# Substitutions in a minibinder for a Streptomyces anti-anti-sigma factor

The target is an anti-anti-sigma factor from Streptomyces.

Target sequence: MSGSEETGKTASTEANREVGRVSGQYEAGGAWVVVAHGDFDAACMGTLARALEEGAATHPRLVLDATAVGFADSTFLNALVQASHAADLRLVAPGPLLRRVLEITGVDQVIGIYPSVDSATAQ

Starting binder sequence: SNSNSSLLEEAEMEFFLRFVDYLIDFLRAGEEGDREKVHEIRDEFDRFVENSPGVPPEVKQEKLELFLDEFEEALEEIEEAQEAENQ

Co-folded model of the target and the binder:
Amino acid sequence: MSGSEETGKTASTEANREVGRVSGQYEAGGAWVVVAHGDFDAACMGTLARALEEGAATHPRLVLDATAVGFADSTFLNALVQASHAADLRLVAPGPLLRRVLEITGVDQVIGIYPSVDSATAQ
Amino acid sequence: SNSNSSLLEEAEMEFFLRFVDYLIDFLRAGEEGDREKVHEIRDEFDRFVENSPGVPPEVKQEKLELFLDEFEEALEEIEEAQEAENQ
């Protein structure tokens, strides 16, 4: 069998993020919850954008759990803005960079930001 | 729907999304302490704004001011980090 030149990738060498995906969807407290995982850009936003659009079409309250989201570009933000026009969109646990972008752009004034799904669905 | 109104909305949305992408790259460069990249992105953003003719001037001015504020903060953070390293 062919040997490999280097067998291991050190766990910390790349700090690889997974390609963005919807890792779960469920109903809680009358809201539709979409769980996102990984890094999001235009190449992988299709599934998340569709989930948000479909959730907004069936529920007046929509929660995006971003706890496991790493990188997010403008297409991610665009999907949030589009969903907010169709439903009461609530964003859970955005990372520091995304939170700062939301604050600078003022999008945090039209989309509620919450520390947890429980807090986003209590109201 | 009104095609002229749709063209303006599309231009402003496209401008906004490009502004957000510049902002994300800029904030990351600042966190990395990459002074050269911070200046490069600022220059690119200025040119992008100048070359966005379908956008109302007041929208352009608002984004220029927001970006300038972030630029000054990024440079301050980089200088503080470098002073700490020179200690």
């Amino acid at each position: 069998m062919s040997g490999s030149e280097e067998t291991g990738k050190t766990a910390s060498t790349e700090a690889n993020r997974e390609v963005g995906r919807v890792s779960g969807q469920y109903e809680a407290g009358g809201a539709w919850v979409v769980v996102a995982h990984g890094d999001f850009d235009a190449a992988c936003m299709g599934t998340l954008a569709r989930a948000l659009e479909e959730g907004a079409a069936t529920h007046p309250r929509l929660v995006l759990d971003a706890t496991a989201v790493g990188f997010a570009d403008s297409t991610f933000l665009n999907a949030l803005v589009q969903a907010s026009h169709a439903a009461d969109l609530r964003l859970v646990a955005p990372g520091p960079l995304l939170r700062r972008v939301l604050e600078i752009t003022g999008v945090d004034q039209v989309i509620g930001i919450y520390p947890s799904v429980d807090s986003a669905t209590a109201q | 729907s009104n095609s002229n109104s749709s063209l303006l909305e599309e231009a402003e949305m496209e401008f906004f999304l490009r502004f957000v992408d510049y902002l994300i790259d800029f904030l990351r460069a600042g966190e990395e302490g990459d002074r050269e990249k911070v200046h490069e992105i600022r220059d690119e953003f200025d040119r992008f704004v100048e070359n966005s003719p379908g956008v109302p001037p007041e929208v352009k001015q608002e984004k220029l001011e927001l970006f300038l504020d972030e630029f000054e903060e990024a440079l301050e953070e980089i200088e503080e980090a470098q002073e700490a390293e020179n200690q």

Nothing here is measured: every structure and every effect on binding is a computed prediction.

1. With L27F, in helix 1, the binder is predicted to lose affinity relative to the starting design, which remains the current lead. Binder Leu27 rests against target Leu97, Arg100 and Ile104. Phenylalanine keeps these partners and also reaches target Val101, but binder Leu23 loses its own contact with that valine. The larger ring may be crowding a neighbor instead of filling empty space.

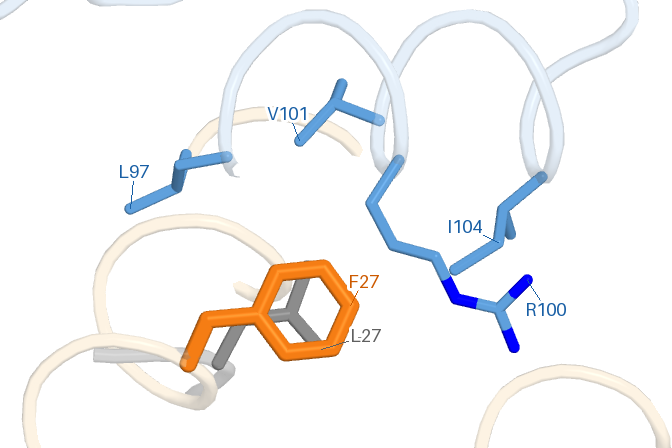
L27F with target Leu97, Arg100, Val101 and Ile104, showing the old side chain in gray, the new one in orange and target residues in blue. In every panel, a dashed line is a polar contact in that particular model; the text goes by what most predictions agree on, which may be fewer bonds.

2. Combining L17A and F19Y in helix 1 with L66Y in helix 3 is expected to hurt binding severely. Binder Leu17 lies against target Ser74 and Asn78, with a backbone hydrogen bond to the serine, whereas alanine only grazes Ser74. Binder position 19 trades a marginal contact with target Thr105 for one with Ile104, and binder Tyr66 meets Ile104 more fully than leucine does. Elsewhere, binder Phe16 and Leu27 lose target Leu77 and Ile104, respectively. Shortening Leu17 is a plausible cause, although the substitutions are not tested separately. None is kept.

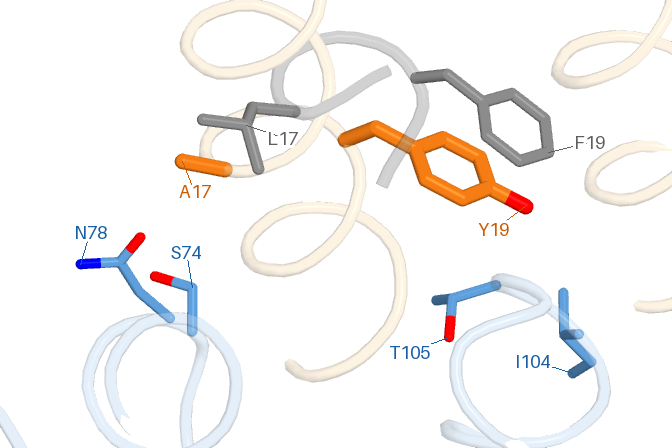
L17A and F19Y with target Ser74, Asn78, Ile104 and Thr105.

3. In a word, the prediction for E14A is neutral. Neither glutamate nor alanine at this helix 1 position makes a lasting contact with the target, so the charge appears to contribute little to recognition. The current lead keeps Glu14.

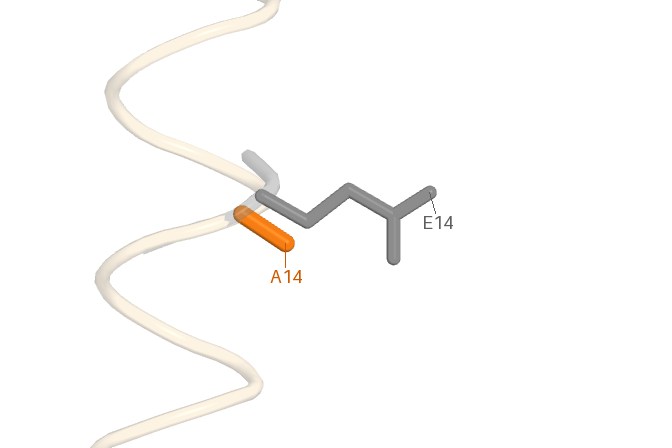
E14A, with no target residue near enough to be drawn.

4. The helix 3 mutant E70F gives a predicted loss of affinity and is set aside. Binder Glu70 forms a salt bridge with target Arg100 and leans on target Ile104. Phenylalanine preserves the contact with Ile104 but cannot form the salt bridge. Either the missing charge or the bulk of the ring could be responsible, and this mutant alone cannot distinguish them.

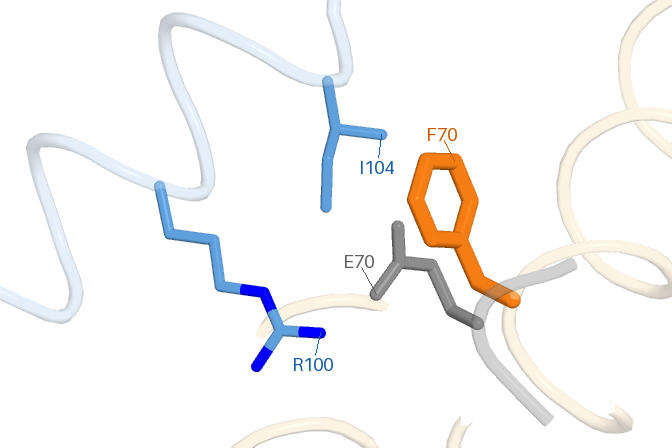
E70F with target Arg100 and Ile104.

5. After E70V, at the same position, the binder is predicted to roughly match the current lead in affinity. Valine also gives up the salt bridge to target Arg100 while staying against Ile104, and binder Ile24 picks up a contact with target Val101. The salt bridge therefore seems replaceable, which suggests that phenylalanine's difficulty lies in its size or shape. With no gain to carry forward, Glu70 stays.

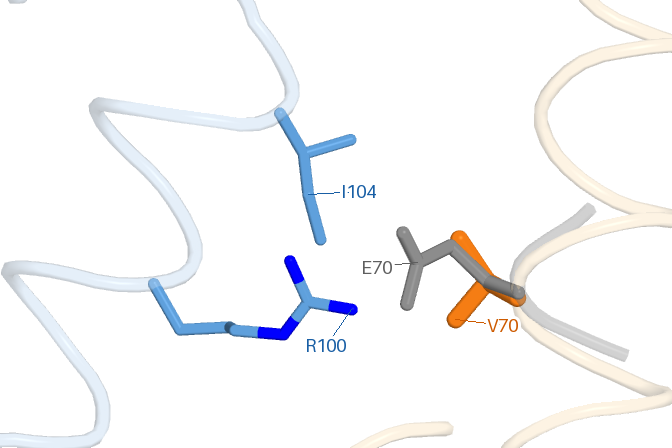
E70V with target Arg100 and Ile104.

6. Making F19M in helix 1 together with E70L and E73D in helix 3 is computed to weaken binding greatly. Binder Glu70 and Glu73 both pair with target Arg100, and neither replacement does: Leu70 retains only the packing against target Ile104, and the shorter Asp73 has no stable partner. Binder Met19 loses the light touch of Phe19 on target Thr105. Binder Phe16, Leu23 and Leu27 also let go of target Leu77, Val101 and Ile104, respectively. Leaving Arg100 without any acidic partner may loosen the whole interface, though the substitutions' separate effects are unknown. The current lead stands.

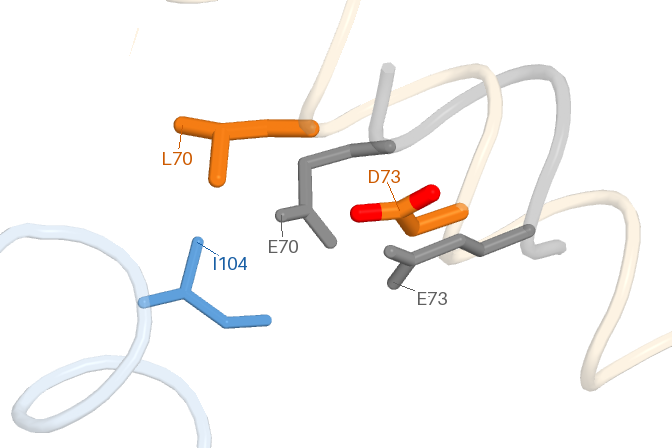
E70L and E73D with target Ile104, the old binder superimposed on the new pose.

7. The predicted verdict on L17D, L23F and E31L, all in helix 1, is far worse. In the current lead, binder Leu17 meets target Ser74 and Asn78, Leu23 sits against target Val101 and Ile104, and Glu31 brushes target Leu97. The mutant cannot be placed reliably on the target, so there are no new contacts to interpret. On general grounds, a charge at a packed leucine site or a large ring in a snug space could each be costly. The set is discarded.

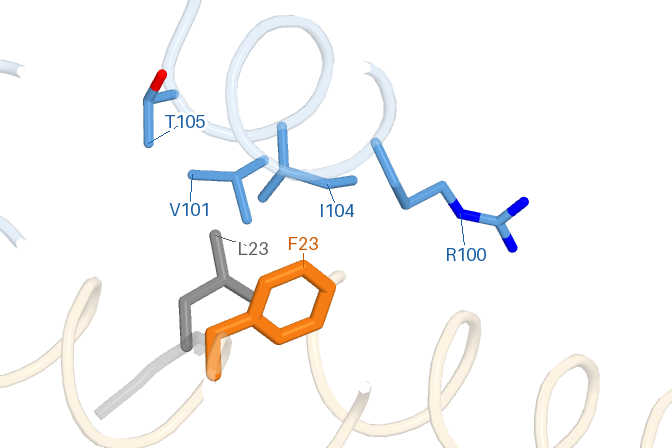
L23F with target Arg100, Val101, Ile104 and Thr105.

8. The helix 3 mutant A74V gives a predicted gain in affinity and becomes the current lead. Binder Ala74 has no persistent target contact, and valine only just reaches target Arg100. Nearby, however, binder Glu77 now forms a salt bridge with that arginine, while binder Leu27 gives up its contact with target Ile104. Since valine touches so little, its benefit is probably indirect: the extra bulk may settle helix 3 where Glu77 can reach the positive charge.

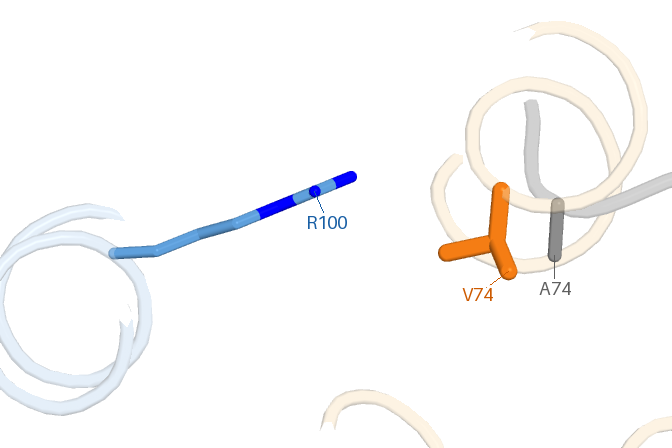
A74V with target Arg100.

9. After F16W in helix 1, R42K in helix 2 and D69E in helix 3, the binder is predicted to gain affinity over the current lead. Binder Phe16 contacts target Leu77 and Thr105; tryptophan keeps Leu77 and exchanges Thr105 for Asn78 and Val107. Binder Leu66 also closes on target Ile104, while binder Val20 leaves target Leu77. The broad indole ring plausibly suits this partly nonpolar, partly polar patch. Binder positions 42 and 69 engage the target neither before nor after, which makes Trp16 the likeliest contributor, but no mutant isolates it. All three substitutions join A74V in the current lead.

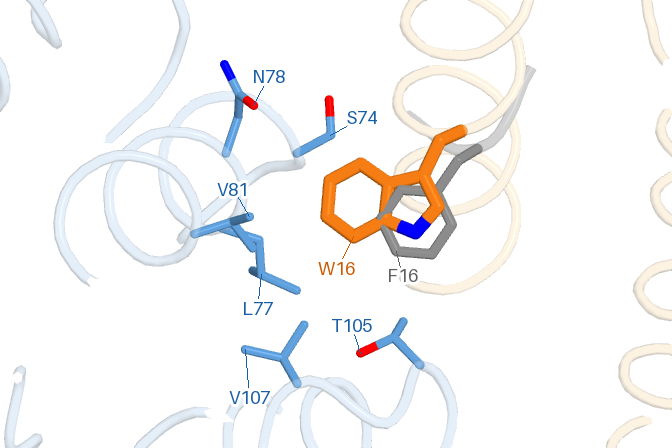
F16W with target Ser74, Leu77, Asn78, Val81, Thr105 and Val107.

10. Introducing V20S and D21L in helix 1 with E77P in helix 3 is expected to hurt binding severely. In the current lead, binder Val20 packs against target Ser74, binder Asp21 hydrogen bonds to that serine's side chain and backbone, and binder Glu77 pairs with target Arg100. No trustworthy bound arrangement emerges for the mutant, so any explanation rests on chemistry. Serine offers less nonpolar surface than valine, the leucine side chain cannot hydrogen bond, and proline removes a charge and tends to disrupt helices. None is carried forward.

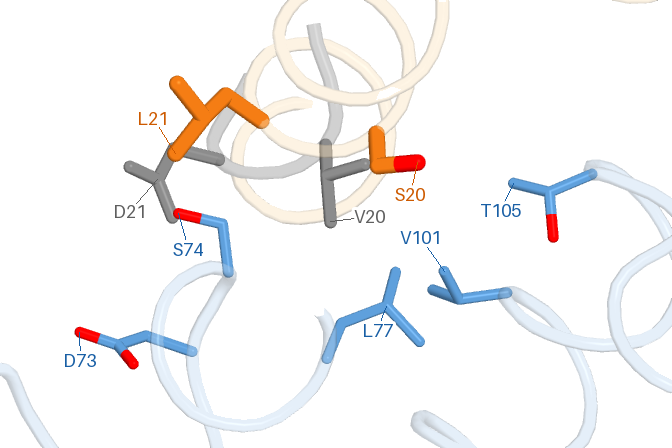
D21L and V20S with target Asp73, Ser74, Leu77, Val101 and Thr105.

11. Summed up in a word, the computed effect of V55I is neutral. This binder position lies in a loop, and neither side chain stays in touch with the target. The extra carbon apparently has nothing to offer the interface, and Val55 is retained.

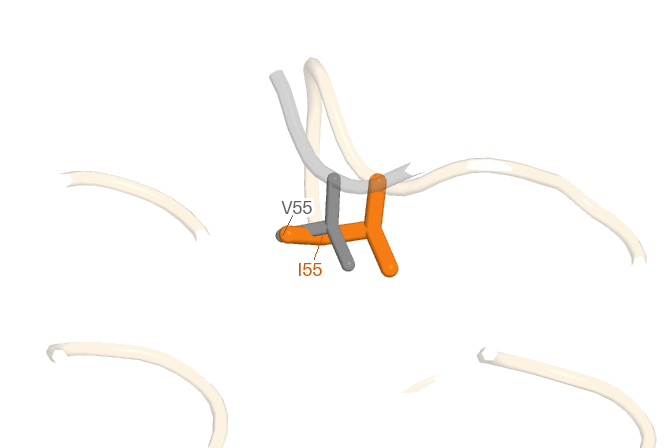
V55I, with no target residue close enough to show.

12. The mutant carrying E31M in helix 1 with L66E and E73D in helix 3 shows a predicted loss of affinity. Binder Met31 packs against target Leu97, which glutamate only skims. In contrast, binder Glu66 keeps little of leucine's contact with target Ile104. Binder position 73, by now only at the fringe of target Arg100, remains there as aspartate. Placing a carboxylate beside the nonpolar Ile104 may outweigh whatever methionine adds, although the effects cannot be separated. The current lead is unchanged.

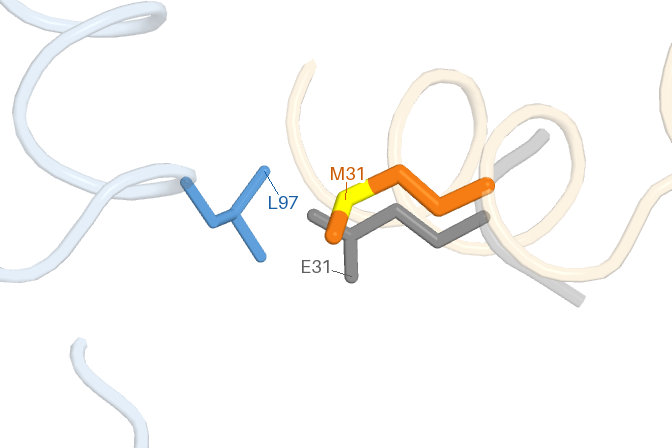
E31M with target Leu97.

13. After D21A and R28K in helix 1 and L66A in helix 3, the binder is predicted to bind less tightly than the current lead. Binder Ala21 removes a negative charge close to target Asp73, but also sacrifices the hydrogen bonds to target Ser74. Binder Leu17 loses its backbone hydrogen bond to that serine too, and binder Trp16 loses target Asn78. Binder Lys28 keeps arginine's packing against target Phe71 and Leu97 but lies near the like charge of target Arg17, and binder Ala66 no longer reaches target Ile104. The weakened hold on Ser74 is a reasonable suspect, though any of these changes may contribute. The set is dropped.

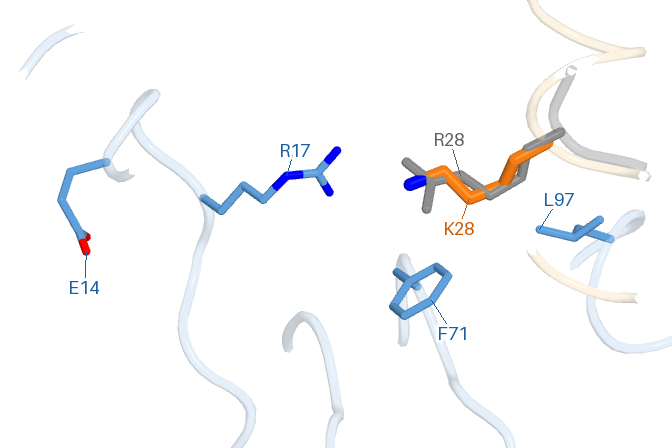
R28K with target Glu14, Arg17, Phe71 and Leu97.

14. The E10A substitution, early in helix 1, is modelled as neutral for binding. Neither residue has a steady partner on the target, so this glutamate, like binder Glu14, seems dispensable for recognition. The current lead keeps Glu10.

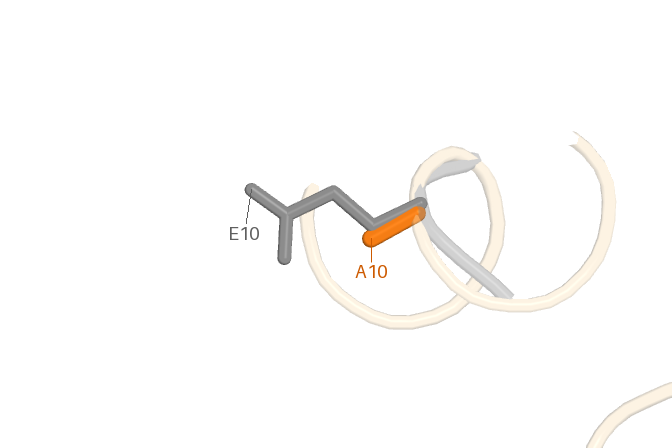
E10A, with no target residue within drawing range.

15. For R35E, in helix 2, the one-word prediction is neutral. The charge reversal occurs at a binder position that makes no sustained target contact in either form. Binder Leu66 does lose its packing against target Ile104 without evident cost, so losing that contact is unlikely by itself to explain the mutants containing L66E or L66A. Arg35 stays.

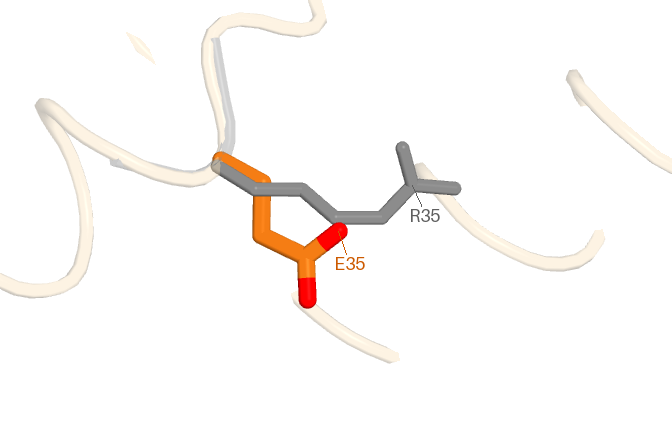
R35E, with the old binder superimposed on the new pose and no target residue near enough to be drawn.

16. The helix 1 mutant combining L17F, L23M and L27I gives a predicted loss of affinity and is not adopted. Binder Phe17 still lies against target Ser74 and Asn78 but lacks the backbone hydrogen bond to the serine. Binder Met23 and Ile27 keep the leucines' contacts with target Ile104 and Arg100, respectively. Elsewhere, binder Ile24 gains target Leu97 and binder Leu66 loses target Ile104. With the packing partners largely preserved, the missing hydrogen bond or a poorer fit of the new shapes may account for the result.

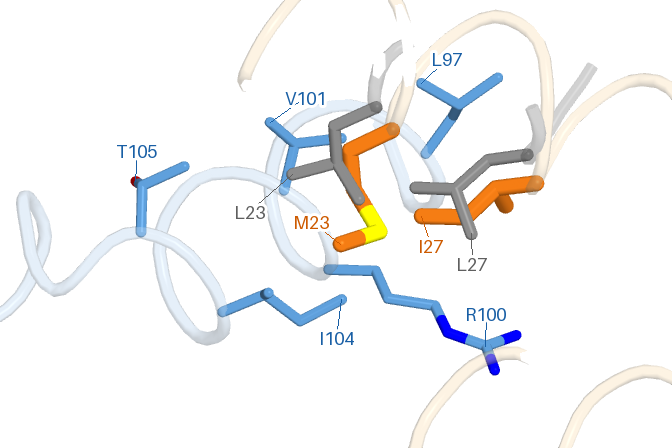
L27I and L23M with target Leu97, Arg100, Val101, Ile104 and Thr105.

The best design overall is mutant 9, which carries F16W, R42K, D69E and A74V. It is predicted to bind far better than the starting design, and its interface is modelled with confidence.

Final binder sequence: SNSNSSLLEEAEMEFWLRFVDYLIDFLRAGEEGDREKVHEIKDEFDRFVENSPGVPPEVKQEKLELFLEEFEEVLEEIEEAQEAENQ

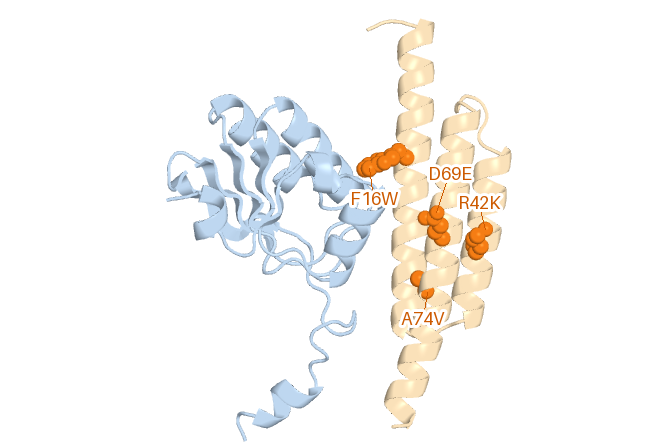
The whole final complex, with the target in pale blue, the binder in pale orange and the side chains that differ from the start as orange spheres.

Against this target, the predictions favor a binder whose helix 1 carries most of the interface. At one end, they favor a large aromatic side chain at binder position 16, where tryptophan, introduced with two other substitutions, covers target Leu77, Asn78 and Val107. Binder Leu17, Val20 and Asp21 surround target Ser74 with aliphatic packing and hydrogen bonds. Farther along, the medium-sized nonpolar Leu23, Ile24 and Leu27, together with the long Arg28 side chain, cover target Phe71, Asp73, Leu97, Arg100, Val101 and Ile104.

On helix 3, the predictions favor valine at binder position 74 and glutamates within reach of target Arg100, supplied by binder Glu70 and Glu77. Binder Leu66 adds a nonpolar contact with target Ile104 that appears less important. Position 70 tolerates valine in the starting design, and the substitutions tried at binder positions 10, 14, 35 and 55 make little predicted difference.

The clearest choices to avoid are phenylalanine at binder positions 27 and 70, each tested alone. Less certainly, because the evidence comes from combined substitutions, the predictions also disfavor replacing binder Leu17 or Asp21, enlarging Leu23, putting a charge at position 66, placing proline in helix 3, and leaving target Arg100 without an acidic partner.